Student: The target is a thioesterase superfamily protein from Oscillospiraceae.

Target sequence: MFKTKITVRYCEVDSMGVVHHSRYFPWFEVGRTEFFKTSGMSYREVEENDVLLPLLDCYCKFIKGAKYQDDVWIEVNLKKLGVAKCVFEYNVIRDDGELLATGYTTHGFTDRKFKPLNLLKKYPEIYACIKNLQSFNNEA

Starting binder: SSLFRILLEIFRQSEASKDDNTLRLRISPEAMRLVRELAERSDDPDEVRRLFVRAGRRLFEELAR

Folding the sequences together gives this model.
């Protein structure tokens, strides 16, 4: 799976040094953003071409707390790609291999006014870029 | 802003569940329809987009406490 490293900041932990659950979704976002760049287009470039990927559904399972000074990796995969939506999945892994959390996010494809669109029909080049993310998964 | 509060209220009408070890937020098709209507009436749909992202982050943060 594609992975990226997160540096845990002091402001992200509670008084016992344990990372707040609210920080895991922003971590998913960091991982997804970096993973998306491997498609050949960034999120920003997609939005500049009048395509939005609004969040429709998100899920996180918290297995074990991350702590201040832990080295943490976010693994990301494009689990499903349809013409109108896609699903990313995530693992949060400590450097010692311990699984800390899992989750997924579902994103629709819309225009700037949130009207659903068929990405393959309307923006086939953008669809092809997103589809490249599946080839990354197949090689892992 | 009043637009942000409207968007946040739309998100709060969505399906959410939380227990000790899991959190899920699902934006219903009806909630998305309301967001689309708001964007269609807006003079600045890019502001609606930015505030949609902020409202979603805010709701997740509230649920994760």
């Amino acid at each position: 799976m594609f992975k990226t490293k997160i540096t845990v900041r002091y402001c992200e932990v509670d008084s016992m040094g344990v990372v707040h659950h609210s920080r895991y979704f922003p971590w998913f976002e960091v991982g997804r953003t970096e993973f998306f760049k491997t498609s050949g287009m960034s999120y920003r470039e997609v939005e500049e071409n009048d395509v939005l990927l609004p969040l429709l559904d998100c899920y996180c399972k918290f297995i074990k707390g991350a702590k201040y000074q832990d080295d943490v990796w976010i693994e990301v995969n494009l689990k499903k790609l349809g013409v109108a939506k896609c699903v990313f999945e995530y693992n949060v892994i400590r450097d010692d291999g311990e699984l800390l959390a899992t989750g997924y996010t579902t994103h629709g494809f819309t225009d700037r006014k949130f009207k659903p669109l068929n990405l393959l029909k309307k923006y086939p080049e953008i669809y092809a870029c997103i589809k490249n993310l599946q080839s990354f998964n197949n090689e892992a | 802003s009043s637009l942000f509060r409207i968007l946040l209220e739309i998100f709060r009408q969505s399906e959410a569940s939380k227990d000790d070890n899991t959190l899920r937020l699902r934006i219903s098709p009806e909630a998305m329809r309301l967001v689309r209507e708001l964007a269609e009436r807006s003079d600045d749909p890019d502001e609606v987009r930015r505030l949609f992202v902020r409202a979603g982050r805010r709701l997740f943060e509230e649920l994760a406490r």

Tutor: All structures and outcomes here are computed predictions, and none is confirmed by experiment.

Student: What do the binder edits Arg36Leu and Arg57Lys do?

Tutor: Predicted binding is greatly reduced. In helix 2, Leu36 keeps arginine's contact with target Lys115 but loses Phe114. In helix 3, Lys57 preserves the salt bridge to target Glu29. The lost aromatic contact may matter, but neither edit is isolated. The start remains the running best, and each mutant is built on and compared with the running best.

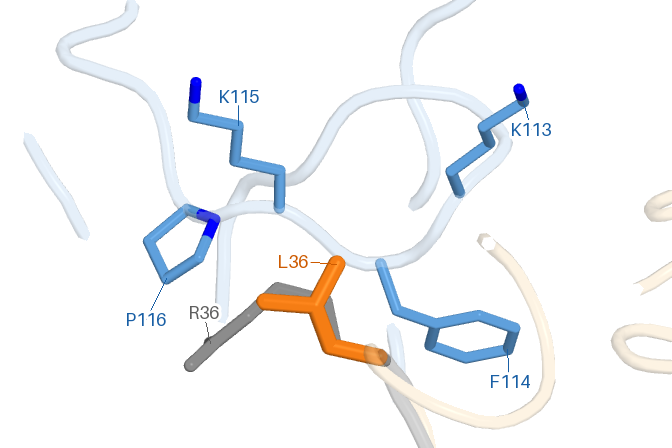
Arg36Leu near target Phe114 and Lys115, with the old side chain gray, the new one orange and target residues blue. Dashes in these pictures mark polar contacts in a single prediction; only those that persist from model to model count as bonds in the text.

Student: How about Arg24Glu and Arg26Glu in strand 2?

Tutor: Predicted affinity is far lower, and the mutant cannot be placed reliably. Arg24 originally forms a salt bridge with target Asp57, lies against Tyr59 and hydrogen-bonds to Tyr104. Binder Arg26 also touches that aspartate, so two glutamates here probably repel it.

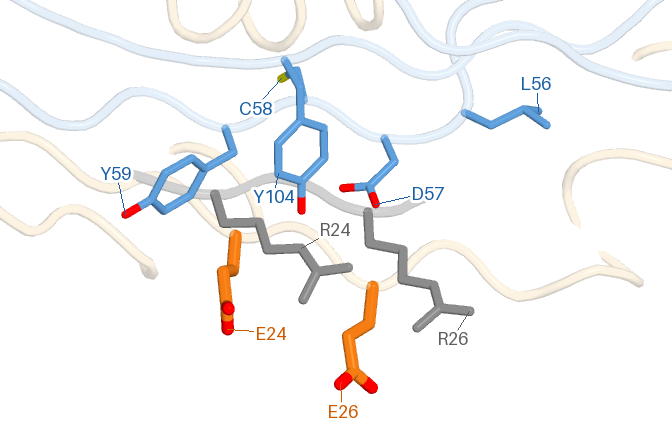
Arg24Glu and Arg26Glu, overlaid on the earlier pose, near target Asp57, Tyr59 and Tyr104.

Student: And Asp46Tyr with Phe60Gln in helix 3?

Tutor: Predicted binding is essentially unchanged, so neither edit is kept. Tyr46 replaces a salt bridge to target Arg112 with a hydrogen bond and packing. Gln60 loses target Ser22 but still meets Phe25 and Cys58, while binder Leu23 also reaches that phenylalanine. These exchanges may balance out.

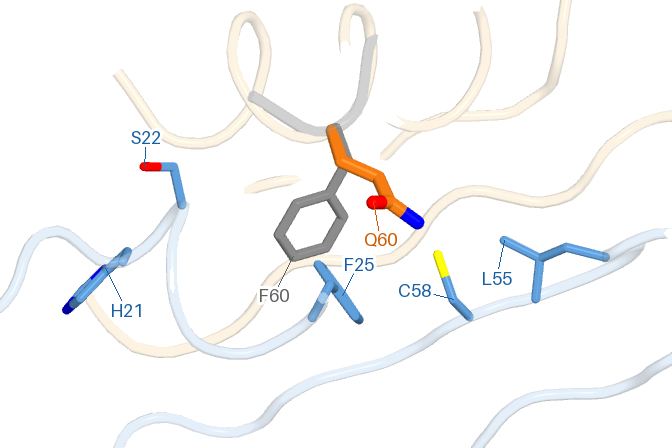
Phe60Gln beside target Ser22, Phe25 and Cys58.

Student: What happens with Leu25Asn and Met32Trp?

Tutor: The pair is computed to be strongly unfavorable, leaving no dependable pose. In the running best, Leu25 in strand 2 pairs its backbone with target Cys58, and Met32 in helix 2 rests against target Pro54 and Leu56. Asparagine may weaken the strand, or rigid tryptophan may not fit where flexible methionine does.

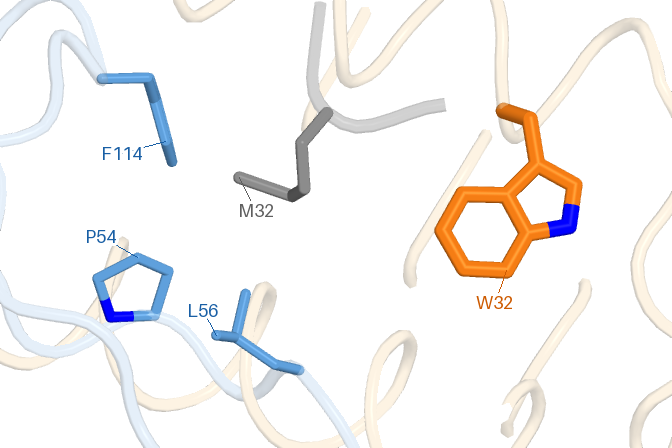
Met32Trp, overlaid on the earlier pose, near target Pro54 and Leu56.

Student: What about Leu23Arg, Asp46Pro and Phe52Glu?

Tutor: Predicted affinity is much lower, with the binding mode uncertain. Leu23 in strand 2 normally contacts target Phe62, and Phe52 in helix 3 covers target Pro54 and Phe114. Charges probably suit these nonpolar surfaces poorly, and Pro46 cannot keep the salt bridge to target Arg112.

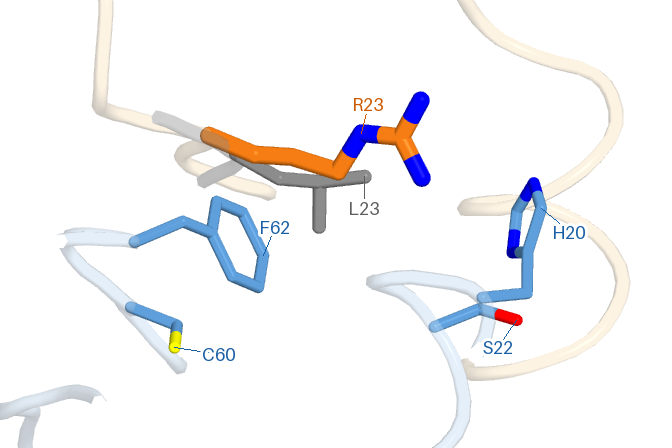
Leu23Arg near target Cys60 and Phe62.

Student: How do Pro45Glu and Glu61Arg in helix 3 fare?

Tutor: Predicted binding is about the same. Pro45 only grazes target Arg112 and Lys113, whereas Glu45 forms salt bridges with both. Arg61 loses most of glutamate's contact with target Ser22. The effects may cancel, or competition from water may make the bridges worth little. Neither edit is kept.

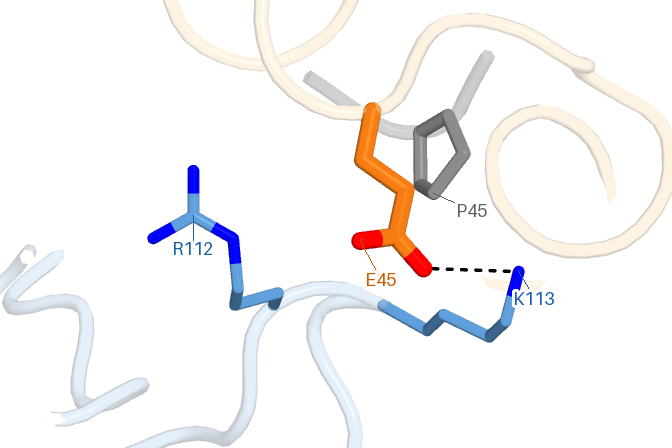
Pro45Glu beside target Arg112 and Lys113.

Student: And Glu40Tyr with Arg49Gln?

Tutor: Predicted binding is again roughly unchanged, and the running best stays. Either residue at position 40, in helix 2, merely brushes target Lys113. In helix 3, Gln49 trades the salt bridge to target Glu47 for a hydrogen bond and still contacts Leu52 and Phe114. The charge seems dispensable, perhaps because it also sits near the target's positive Arg112.

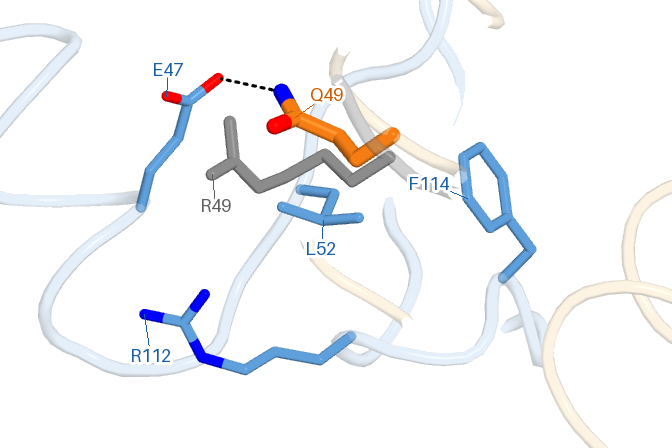
Arg49Gln among target Glu47, Leu52, Arg112 and Phe114.

Student: What comes of Leu25Tyr, Arg36Met and Arg57Leu?

Tutor: Predicted affinity is about level, so they are not carried forward. Tyr25 keeps the backbone bond to target Cys58 and adds packing there and against Leu55. Met36 retains target Phe114 and Lys115, and binder Glu40 gains a salt bridge to that lysine. Leu57 gives up target Glu29 for Pro26. The gains may offset the lost bridge.

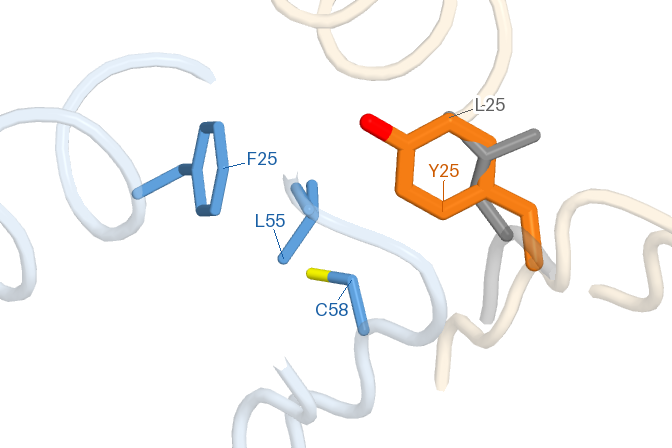
Leu25Tyr near target Phe25, Leu55 and Cys58.

Student: What about Asn21His, Arg24Gly and Ala64Ile?

Tutor: They are expected to reduce affinity sharply. Binder His21, in a loop, keeps its backbone bond to target Phe62, and Ile64 in helix 3 adds target His20, though binder Phe60 loses target Ser22. Gly24 forfeits arginine's interactions with target Asp57, Tyr59 and Tyr104 and may loosen the strand, making it the likeliest cause.

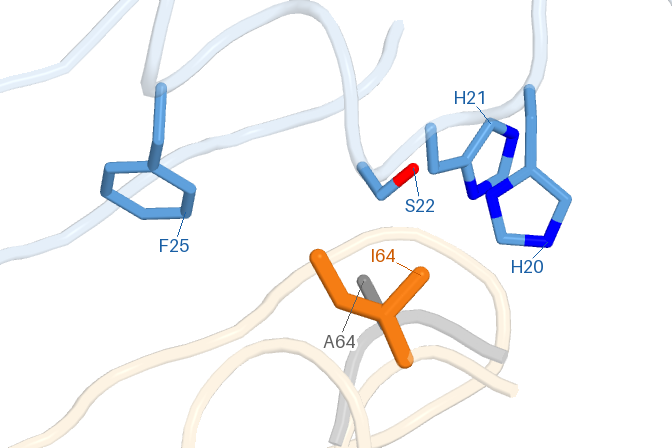
Ala64Ile beside target His20, His21 and Ser22.

Student: And Ala39Asp, Arg49Asp and Ala64Gln?

Tutor: This mutant is computed to be highly unfavorable and has no trustworthy pose. Ala39 in helix 2 originally touches target Lys113, and Ala64 meets target His21 and Ser22. Asp49 would put a short, negative side chain near target Glu47, so repulsion is plausible, though the other edits may contribute.

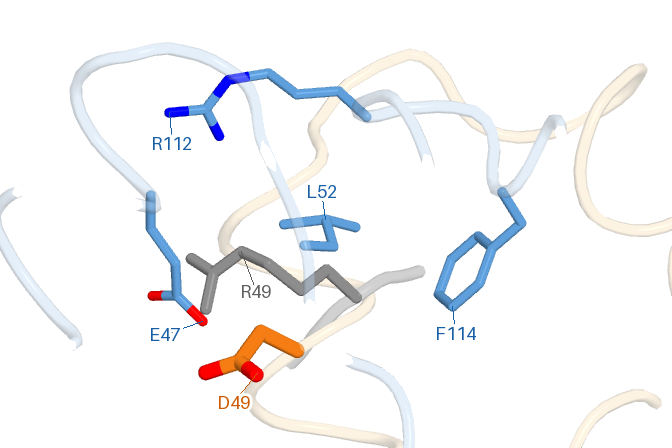
Arg49Asp, overlaid on the earlier pose, near target Glu47, Leu52 and Phe114.

Student: What do Ile27Asn, Met32Trp and Val48Gly do?

Tutor: Predicted binding is greatly reduced, and the new contacts cannot be established. Loop residue Ile27 ordinarily holds target Leu56 by both backbone bonding and packing, and binder Met32 touches the same leucine. Asparagine and tryptophan may spoil this nonpolar fit. Val48 only skims target Phe114, but glycine could destabilize helix 3.

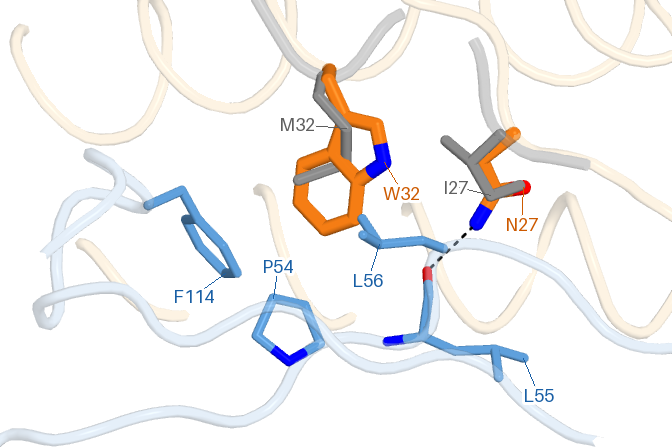
Met32Trp and Ile27Asn near target Pro54, Leu56 and Phe114.

Student: How about Leu25Gly with Arg26Met?

Tutor: Predicted affinity is far lower. Gly25 still bonds to the backbone of target Cys58, Met26 still touches target Asp57, and only binder Ala64's contact with target His21 disappears. The contacts explain little here; glycine may make the strand too flexible.

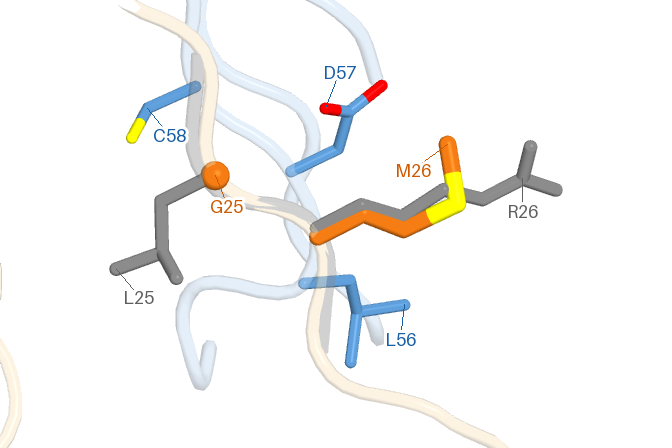
Leu25Gly and Arg26Met alongside target Asp57 and Cys58.

Student: And Phe52Leu, Arg57Pro and Ala64Leu, all in helix 3?

Tutor: Together they are expected to reduce affinity severely. The smaller residue at 52 keeps target Phe114 but loses Pro54. Pro57 exchanges target Glu29 for Pro26, and Leu64 leaves target His21 and Ser22. Leucine at 57 makes the same exchange in a tolerated mutant, so helix distortion by proline or the lost packing is more suspect.

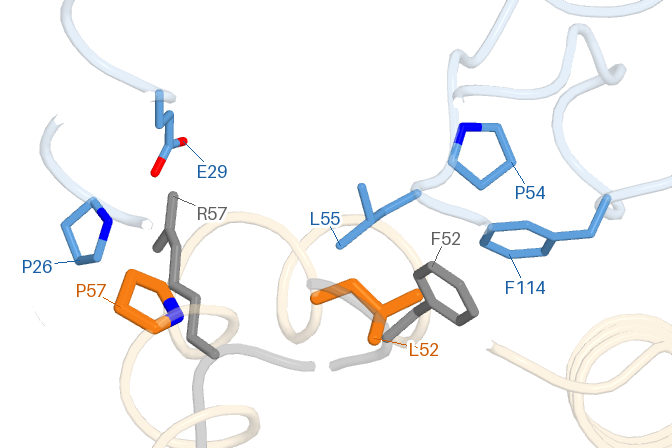
Phe52Leu and Arg57Pro with target Pro26, Glu29, Pro54 and Phe114.

Student: How do Ile27Lys, Ala39Arg and Glu61Asp fare?

Tutor: Predicted affinity is much lower, and no reliable pose emerges. Lys27 would bring a charge to where isoleucine packs against target Leu56. Arg39 would put a long, positive side chain beside target Lys113, and the shorter Asp61 might not reach target Ser22. Any of the three could contribute.

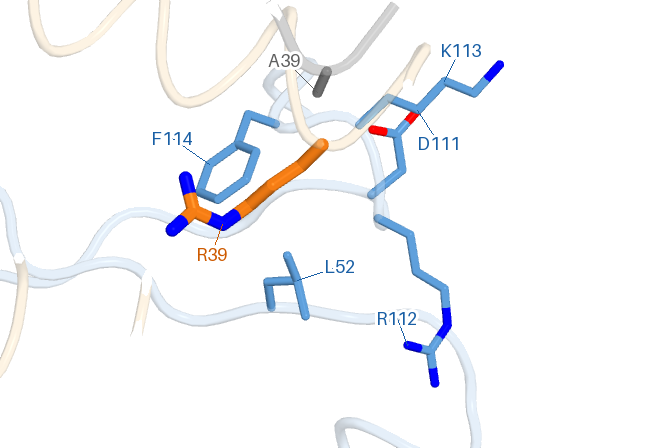
Ala39Arg, overlaid on the earlier pose, near target Arg112, Lys113 and Phe114.

Student: What happens with Asp19Thr and Phe60Trp?

Tutor: Predicted binding is improved, and both edits enter the running best. Trp60 keeps the contacts with target Ser22, Phe25 and Cys58, and its larger ring also reaches target Cys60. Loop position 19 has no lasting target contact either way, so fuller packing by tryptophan is the likelier explanation, though it is not isolated.

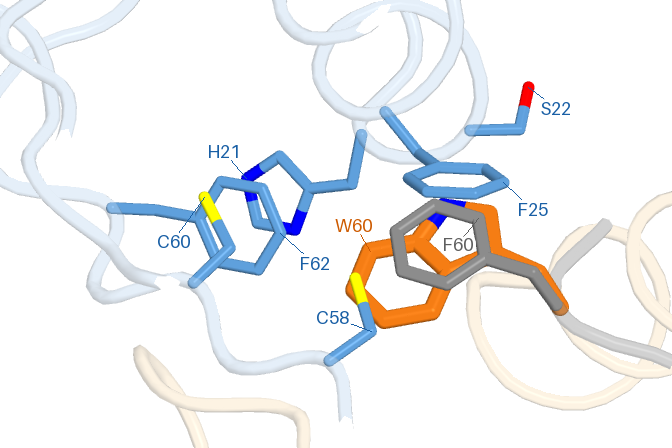
Phe60Trp among target Ser22, Phe25, Cys58 and Cys60.

Student: What about Thr22Ile and Leu23Gln in strand 2?

Tutor: Predicted binding is reduced, so neither is kept. Ile22 meets target Tyr59 and Lys61 as threonine does. Gln23 keeps the backbone bond to target Cys60 but loses Phe62. Binder Asn21 picks up packing on that ring and binder Arg26 gains a salt bridge to target Asp57, while helix 3 loses packing at target His21 and Ser22 despite a new hydrogen bond. The lost packing may outweigh the gains.

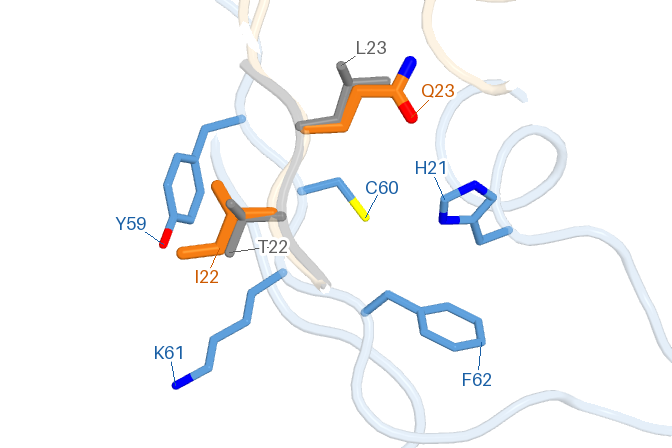
Leu23Gln and Thr22Ile alongside target Tyr59, Cys60, Lys61 and Phe62.

Student: And Thr22Trp, Val35Lys and Arg36Glu?

Tutor: They are computed to be strongly unfavorable, with the binder's placement unresolved. In the running best, Val35 and Arg36 in helix 2 both lie against target Phe114, and lysine and glutamate may cover that ring poorly. Trp22 could also crowd target Tyr59 and Lys61.

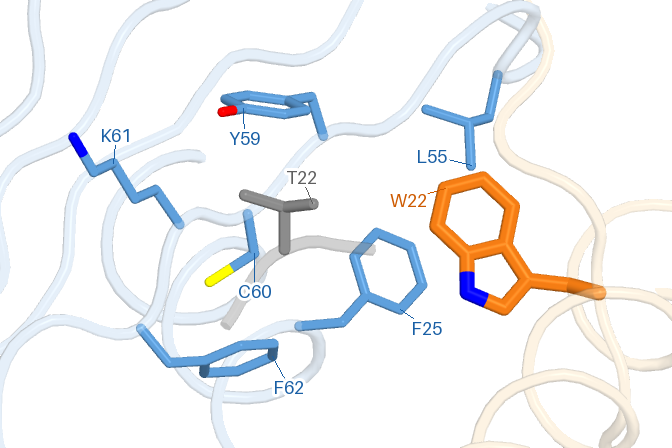
Thr22Trp, overlaid on the earlier pose, near target Tyr59 and Lys61.

Student: What do Glu47Leu, Arg49Trp and Phe52Tyr in the binder's helix 3 do?

Tutor: Predicted affinity is higher, and all three join the running best. Trp49 swaps the salt bridge to target Glu47 for a hydrogen bond and packing, keeps target Leu52, and adds Leu53, Pro54 and Phe114. It also removes a positive charge near target Arg112. Tyr52 retains target Pro54 and Phe114 and adds a hydrogen bond to the backbone of Leu55, while binder Val48 settles against target Phe114. Binder position 47 has no persistent target contact before or after, so the two aromatics probably explain the gain, though no edit is isolated.

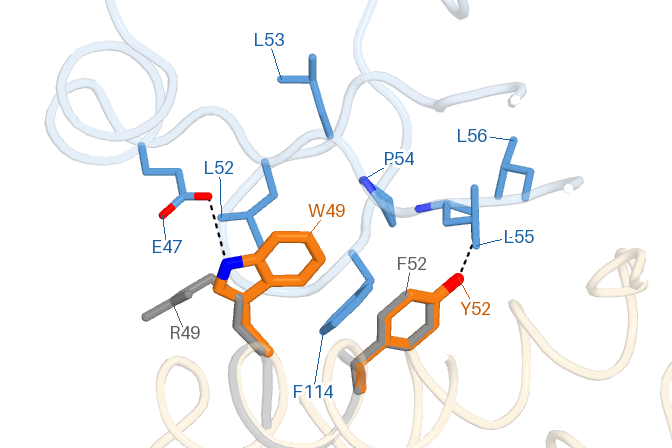
Arg49Trp and Phe52Tyr among target Glu47, Leu52, Pro54, Leu55 and Phe114.

Student: Which design is best overall?

Tutor: The predictions favor the one carrying Asp19Thr, Glu47Leu, Arg49Trp, Phe52Tyr and Phe60Trp, whose interface is modelled with confidence.

Final binder: SSLFRILLEIFRQSEASKTDNTLRLRISPEAMRLVRELAERSDDPDLVWRLYVRAGRRLWEELAR

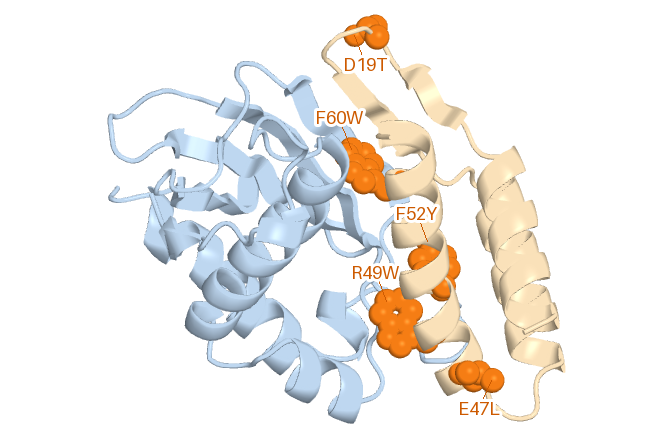
The final complex, with the target pale blue, the binder pale orange and side chains that differ from the start as orange spheres.

Student: What does this target want from a binder?

Tutor: The predictions favor backbone pairing from binder positions 21, 23, 25 and 27 to target Phe62, Cys60, Cys58 and Leu56. They prefer nonpolar side chains at 23 and 27, leucine or tyrosine at 25, and arginine at 24 facing target Asp57. On the helices, they favor tryptophan at 60 against target Phe25 and the cysteines, and hydrogen-bonding aromatics at 49 and 52 over target Pro54 and Phe114. Binder Met32, Val35 and a long arginine or methionine at 36 complete the packing, while the salt bridges from 46, 49 and 57 seem replaceable.

Since every mutant combines edits, the cautions are inferences. The predictions disfavor acids facing target Asp57 or Glu47, polar or charged replacements at binder 23, 27 and 35, tryptophan at 32, glycine in the pairing strand and new prolines in helix 3.